Scientist: What surface does this nanobody cover on its target, a B30.2/SPRY domain-containing protein from Streblomastix strix?

The target sequence is MKKISKTQQKNNCISLSQVLENGVYSVEAVFENTDNNWNGVGIVQDSYNIPDDSRPDQSPGQAHMAVYGVQIFSGNTWCKGNRTDGNAKFQNNQIIKMEYDSEKGTLIFFLDNIQQPVYITGIKEKVRFMIYLYNSGSSCTIRSLKKLAAPTSVYMPNEKAVLW

The starting nanobody is QVQLVESGGGLVRTGGSLRLSCAASGSTDKDLFFKWYRQAPGLQREWIATINPDGDPDYASSVEGRFTGSRENEETVYLYLNNLEPEDTAVYYCEVFLGESGESYWGQGTQVTVSS

Colleague: A patch of loops and strands, with polar target residues such as D57, S59, Q62 and R83 alongside the aromatic W38, W78 and Y134. Numbering runs sequentially along each chain, without an antibody scheme. All structures and outcomes here are computed, and none is measured.

Scientist: For the first step, estimate whether Y to E at position 59, E to Y at 95 and E to D at 100 improve binding.

Colleague: They likely impair it greatly, leaving no reliable placement. In the parent sequence, the best design so far, E95 of CDR3 hydrogen-bonds to target S59 and Q62, and a bulky tyrosine may not fit there. The backbone of CDR2's Y59 bonds to target R83, while E100 has no steady partner.

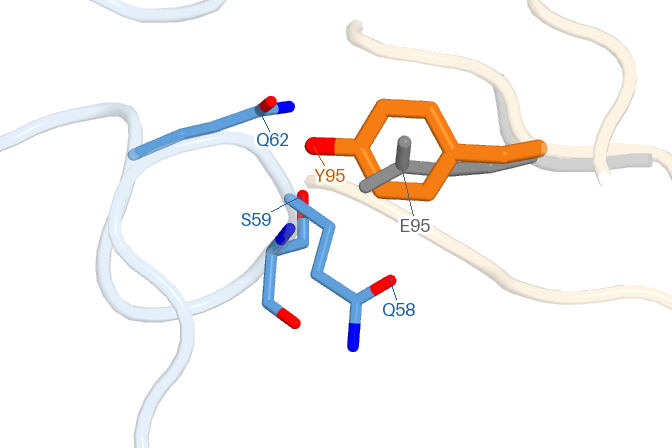
E to Y at 95 on the parent's pose near target Q58, S59 and Q62, with the old side chain gray, the new orange and the target blue. In every panel, a dashed line is a polar contact in that particular model; the text follows the consensus of the predictions, so the two can differ.

Scientist: Are F to L at 33 and Y to H at 59 likely to hurt?

Colleague: Yes, predicted binding worsens, and the pose changes. CDR1's F33 grazed target N82, whereas leucine rests against target I72. Position 59 loses its backbone bond to target R83, possibly through the move, since histidine has the same backbone.

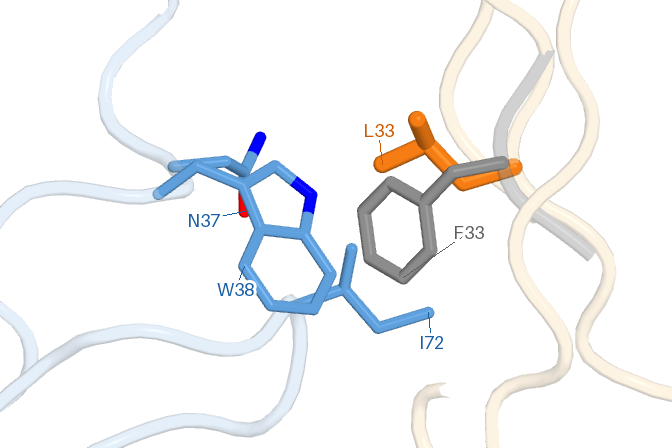
F to L at 33 in the new pose, near target N37, W38 and I72.

Scientist: Do D to T at 58, F to Y at 97 and E to Y at 100 favour binding?

Colleague: They are predicted to disfavour it. Neutral threonine loses the salt bridge from CDR2's D58 to target R83. The nanobody settles elsewhere, with its CDR3 tyrosines at 97 and 100 against target T121 and Y119 respectively, so new contacts alone don't signal progress.

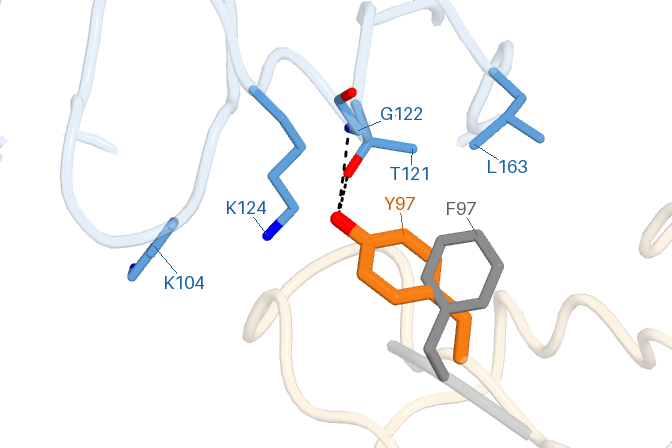
F to Y at 97 in the new pose, near target T121, G122 and L163.

Scientist: Estimate the effect of K to R at 35, D to N at 58 and G to Y at 102.

Colleague: Binding likely weakens. CDR1's K35 bonded to target Q62 and the backbones of D57 and G81. In a different pose, arginine lies against target W38 and Y134, N58 trades target R83 for D35 and N36, and CDR3's Y102 meets target I72 and F73. Keeping the positive charge doesn't preserve the arrangement here.

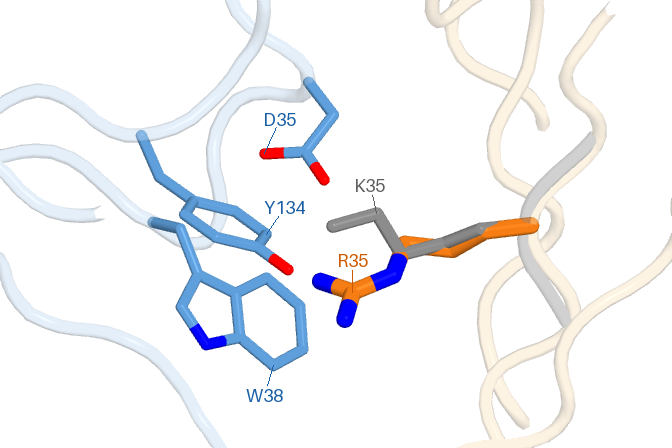
K to R at 35 in the new pose, near target D35, W38 and Y134.

Scientist: Would E to R at 100 and E to P at 103 hurt the interaction?

Colleague: Yes, severely, according to the prediction, which finds no convincing pose. Neither CDR3 glutamate had a steady target contact, so lost bonds don't explain it.

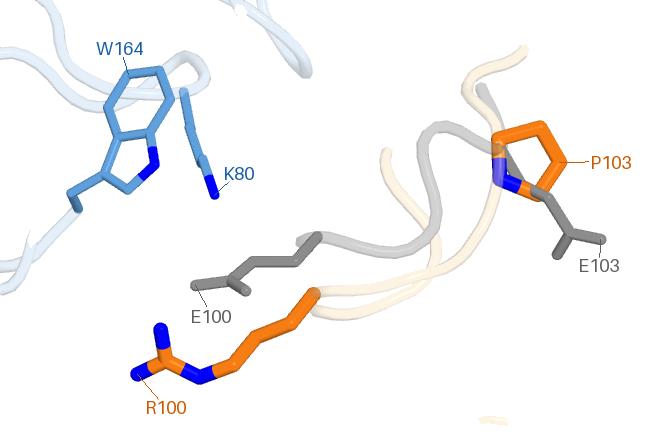
The replacements at 100 and 103 on the parent's pose, near target K80 and W164.

Scientist: Comment on E to P at 95 with G to W at 102.

Colleague: They strongly disfavour modelled binding, and placement becomes uncertain. Proline cannot reproduce glutamate's bonds to target S59 and Q62. Tryptophan adds bulk where a flexible glycine just brushed target A63, so either could be responsible.

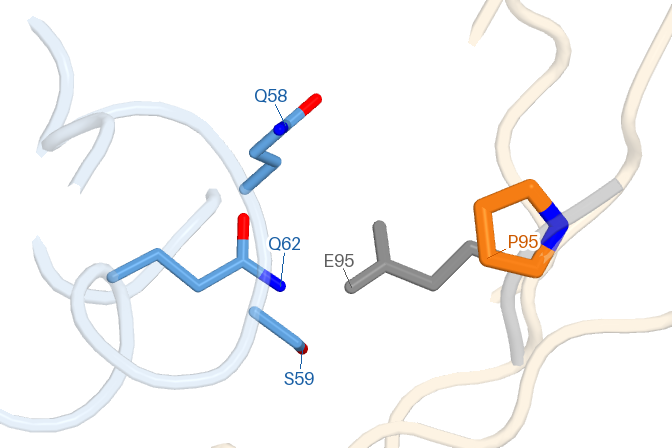
E to P at 95 on the parent's pose, near target Q58, S59 and Q62.

Scientist: Estimate the effect of E to R at 100, E to P at 103 and S to A at 104.

Colleague: Binding likely improves, and this becomes the parent sequence. R100 bonds to the backbones of target L163 and W164 and lies against W164 and K80, despite the latter's like charge. P103 has no steady partner, and CDR3's A104 gives up serine's bond to target S59. Only the alanine separates this from the fifth step, so it matters in this combination, though the contacts don't show why.

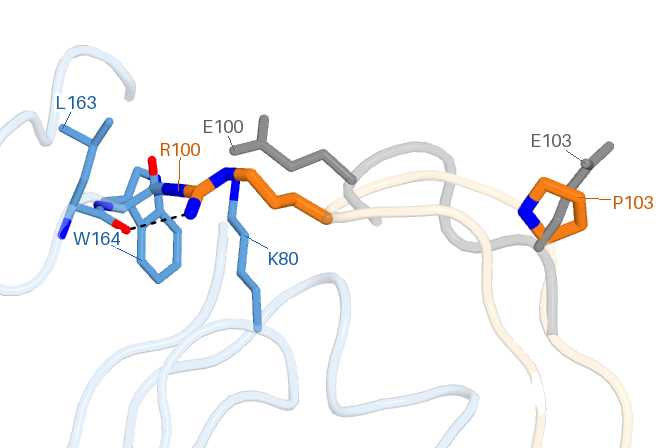
The replacements at 100 and 103, near target K80, L163 and W164.

Scientist: Are K to N at 35, E to D at 95 and R to V at 100 likely to hurt?

Colleague: Yes, the predicted loss is large, with no dependable pose. All three side chains shorten. Positions 35 and 95 may no longer reach target Q62, and valine's side chain cannot donate arginine's bonds to the target backbone.

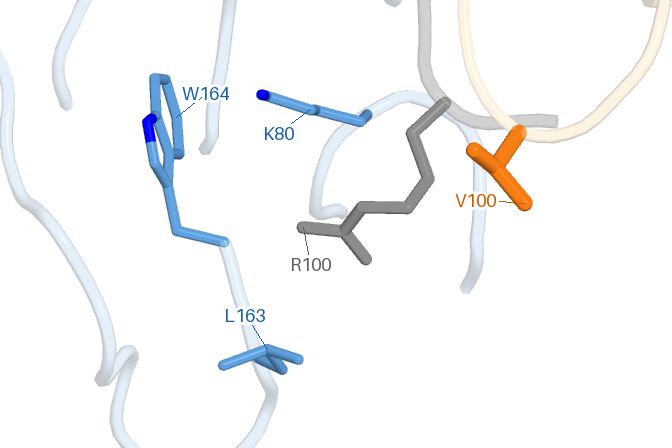
R to V at 100 on the parent's pose, near target K80, L163 and W164.

Scientist: Do F to V at 33, N to F at 52 and D to N at 58 favour binding?

Colleague: They are expected to disfavour it heavily, and no clear pose emerges. F33 and CDR2's N52 only skimmed target N82. Removing the charge that pairs with target R83 is a plausible cause, though it isn't isolated.

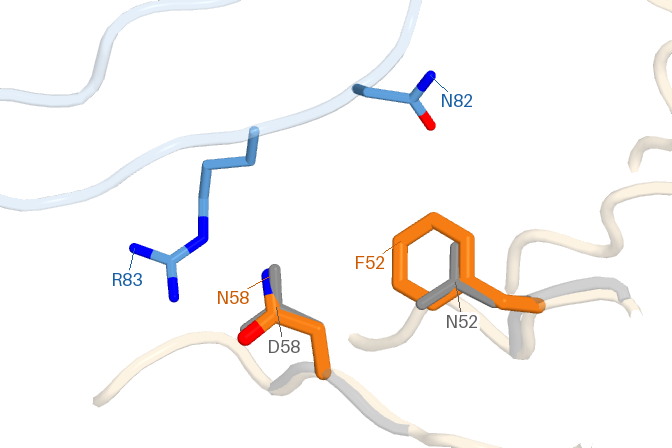
The replacements at 52 and 58 on the parent's pose, near target N82 and R83.

Scientist: Estimate the effect of K to N at 35, D to M at 58 and A to V at 104.

Colleague: Binding likely suffers greatly, with the placement unresolved. Asparagine lacks lysine's reach toward the target's D57 and G81 backbones, and methionine cannot form a salt bridge with target R83. Valine also enlarges a residue beside target S59.

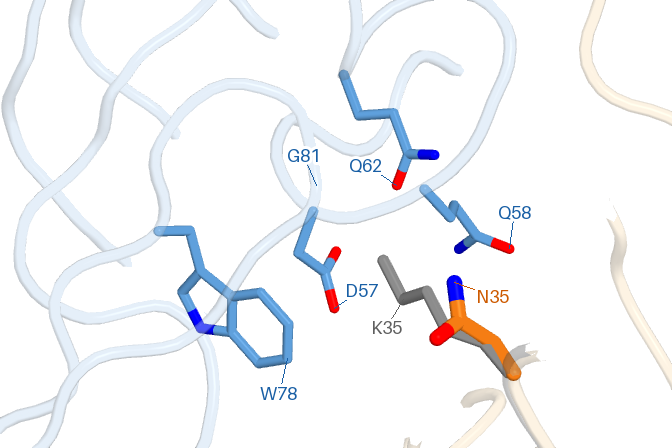
K to N at 35 on the parent's pose, near target D57, Q62 and G81.

Scientist: Would K to W at 35 and R to F at 100 hurt?

Colleague: Yes, predicted binding falls sharply, without a trustworthy pose. Both swap a flexible, positive hydrogen-bond donor for a rigid aromatic, probably a poor match for the target backbone oxygens around D57, G81 and L163.

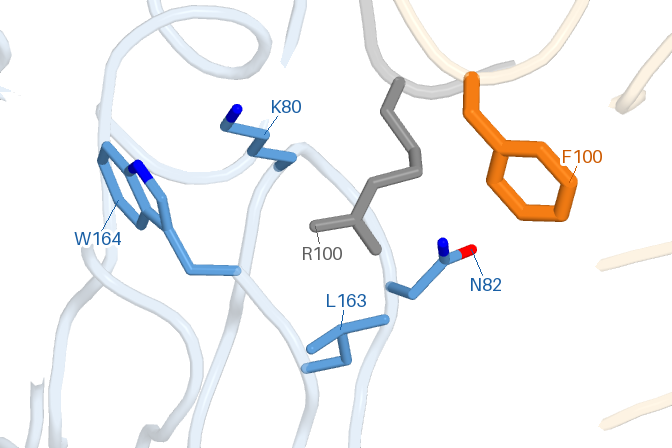
R to F at 100 on the parent's pose, near target K80, L163 and W164.

Scientist: Comment on F to S at 33 with D to V at 58.

Colleague: They strongly disfavour computed binding, and the nanobody finds no settled position. Valine offers target R83 no charge partner. Serine removes a ring that had little target contact but might support the binder's own loops.

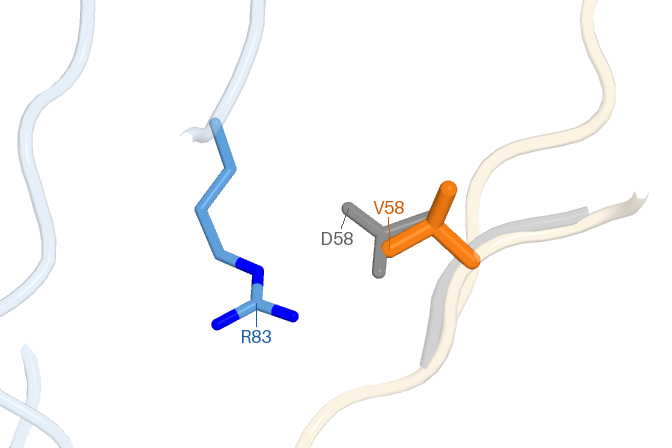
D to V at 58 on the parent's pose, near target R83.

Scientist: Estimate the effect of E to W at 95 and F to G at 97.

Colleague: Binding is likely much impaired, and the pose is undetermined. Tryptophan may crowd target S59 and Q62, where glutamate accepted hydrogen bonds. Glycine removes a ring lying loosely by target K80, G81 and N82, and could slacken CDR3.

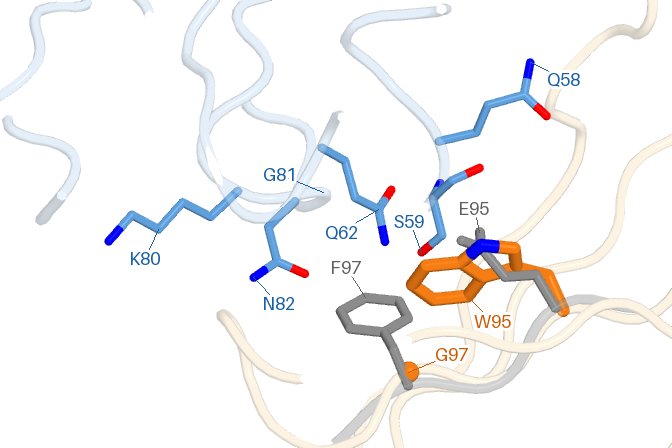
The replacements at 95 and 97 on the parent's pose, near target S59, Q62, K80 and N82.

Scientist: Are F to Y at 33 and F to K at 97 likely to hurt?

Colleague: No, they should help, by the prediction, and both enter the parent sequence. K97 bonds to target N82 and the K80 backbone, suggesting that a flexible donor suits this polar spot, while Y33 still only grazes N82. The binder's Y37 adds a bond to target D57, and its E46 meets target W38. R100 stops resting on target K80 and W164 but bonds to N82 through its backbone. Neither replacement appears alone, so they share the credit.

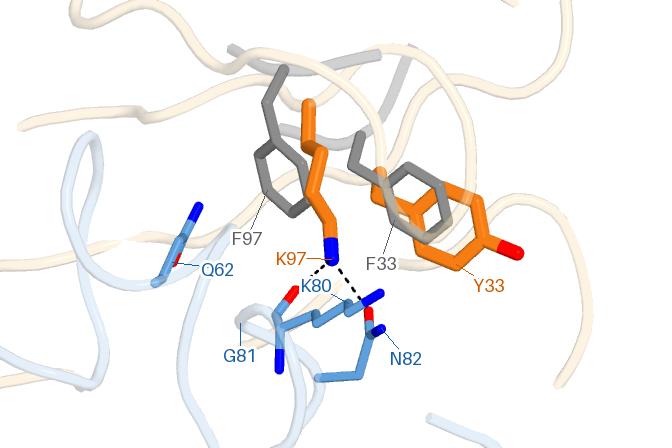
The replacements at 33 and 97, near target Q62, K80, G81 and N82.

Scientist: Do D to S at 58, R to Y at 100 and P to E at 103 favour binding?

Colleague: They are predicted to disfavour it markedly, leaving no credible pose. Serine forfeits the charge pairing with target R83, and tyrosine may not reproduce arginine's bond to the target's L163 backbone. P103 had no steady contact to lose.

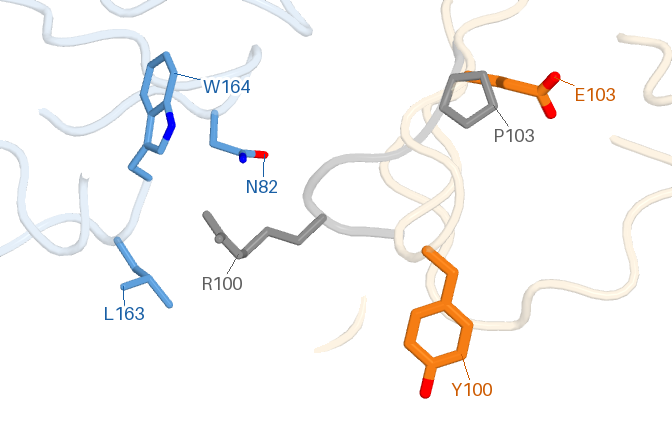
The replacements at 100 and 103 on the parent's pose, near target N82, L163 and W164.

Scientist: Estimate the effect of K to Q at 35, R to W at 100 and A to N at 104.

Colleague: Binding likely weakens greatly, and the pose shifts. Glutamine loses lysine's hydrogen bonds. W100 keeps the backbone bond to target N82 but loses L163, while N104 stays in slight contact. The binder's Y37 also loses its bonds to target D57, and E95 its bond to the S59 backbone, suggesting that these polar contacts depend on one another.

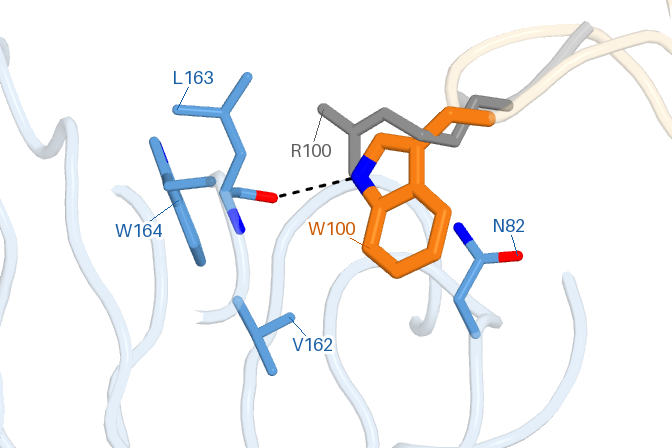
R to W at 100, near target N82, V162, L163 and W164.

Scientist: Would D to S at 58 and E to D at 95 hurt?

Colleague: Yes, the expected damage is large, with no reliable placement. Aspartate keeps the charge at 95 but may fall short of target S59 and Q62. The salt bridge to target R83 goes too, so length alone can't be blamed.

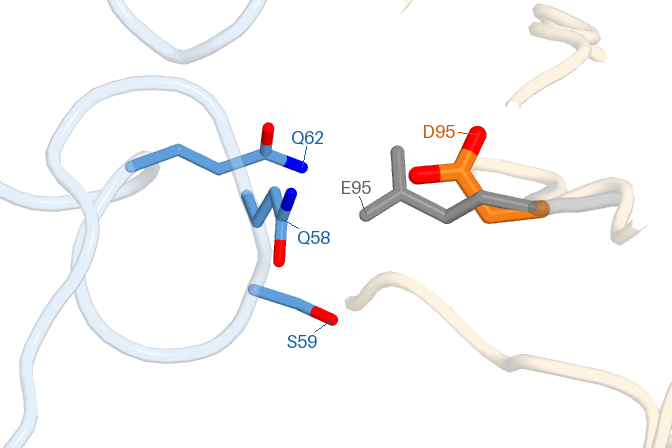
E to D at 95 on the parent's pose, near target Q58, S59 and Q62.

Scientist: Comment on E to Q at 95 with S to F at 101.

Colleague: They strongly disfavour predicted binding, and the pose is uncertain. Glutamine keeps the length but swaps an accepting oxygen for a donor, which may upset the bonds to target S59 and Q62. Phenylalanine could also crowd target K80, which CDR3's S101 lightly brushed.

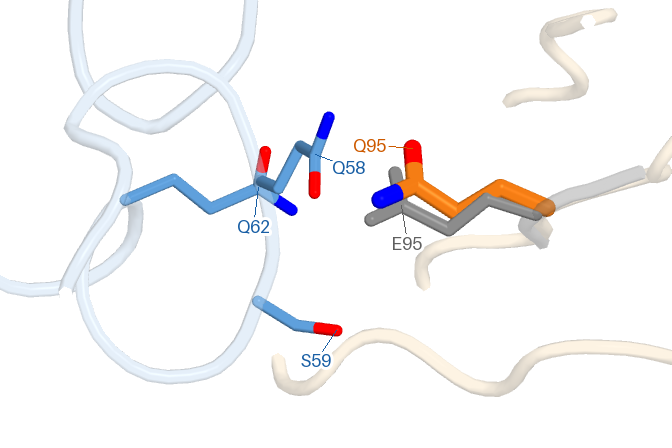
E to Q at 95 on the parent's pose, near target Q58, S59 and Q62.

Scientist: Which design comes out best overall?

Colleague: The one carrying Y33, K97, R100, P103 and A104. It is predicted to bind far better than the start, with a confidently modelled interface.

Its sequence is QVQLVESGGGLVRTGGSLRLSCAASGSTDKDLYFKWYRQAPGLQREWIATINPDGDPDYASSVEGRFTGSRENEETVYLYLNNLEPEDTAVYYCEVKLGRSGPAYWGQGTQVTVSS

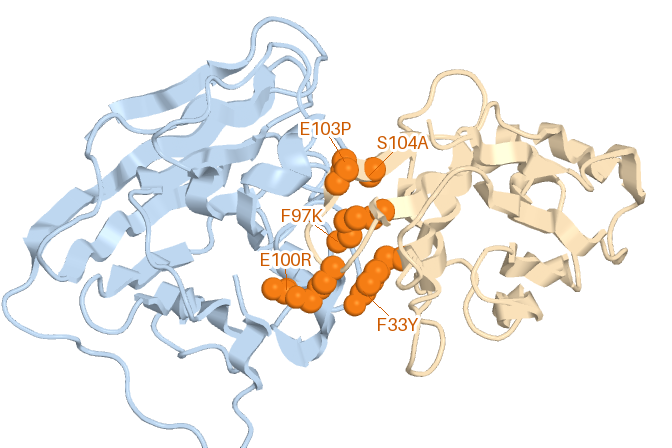
The final complex, with the target pale blue, the binder pale orange and the changed side chains as orange spheres.

Scientist: What does this target want from a binder?

Colleague: The predictions favour long donors at binder positions 35, 97 and 100: K35 for target Q62 and the D57 and G81 backbones, K97 for N82 and the K80 backbone, and R100 for the L163 backbone. They favour acidic D58 opposite target R83 and E95 opposite S59 and Q62, with a small alanine at 104 accompanying R100 and P103. The binder's framework residues Y37, Q44, R45, E46, W47 and W106 add hydrogen bonds and packing, though none is varied.

The predictions argue against neutralising position 58, changing the length or chemistry at 35 or 95, and putting aromatics at 100. Every design with such a replacement fares worse, although always alongside other replacements, so each individual effect remains an inference.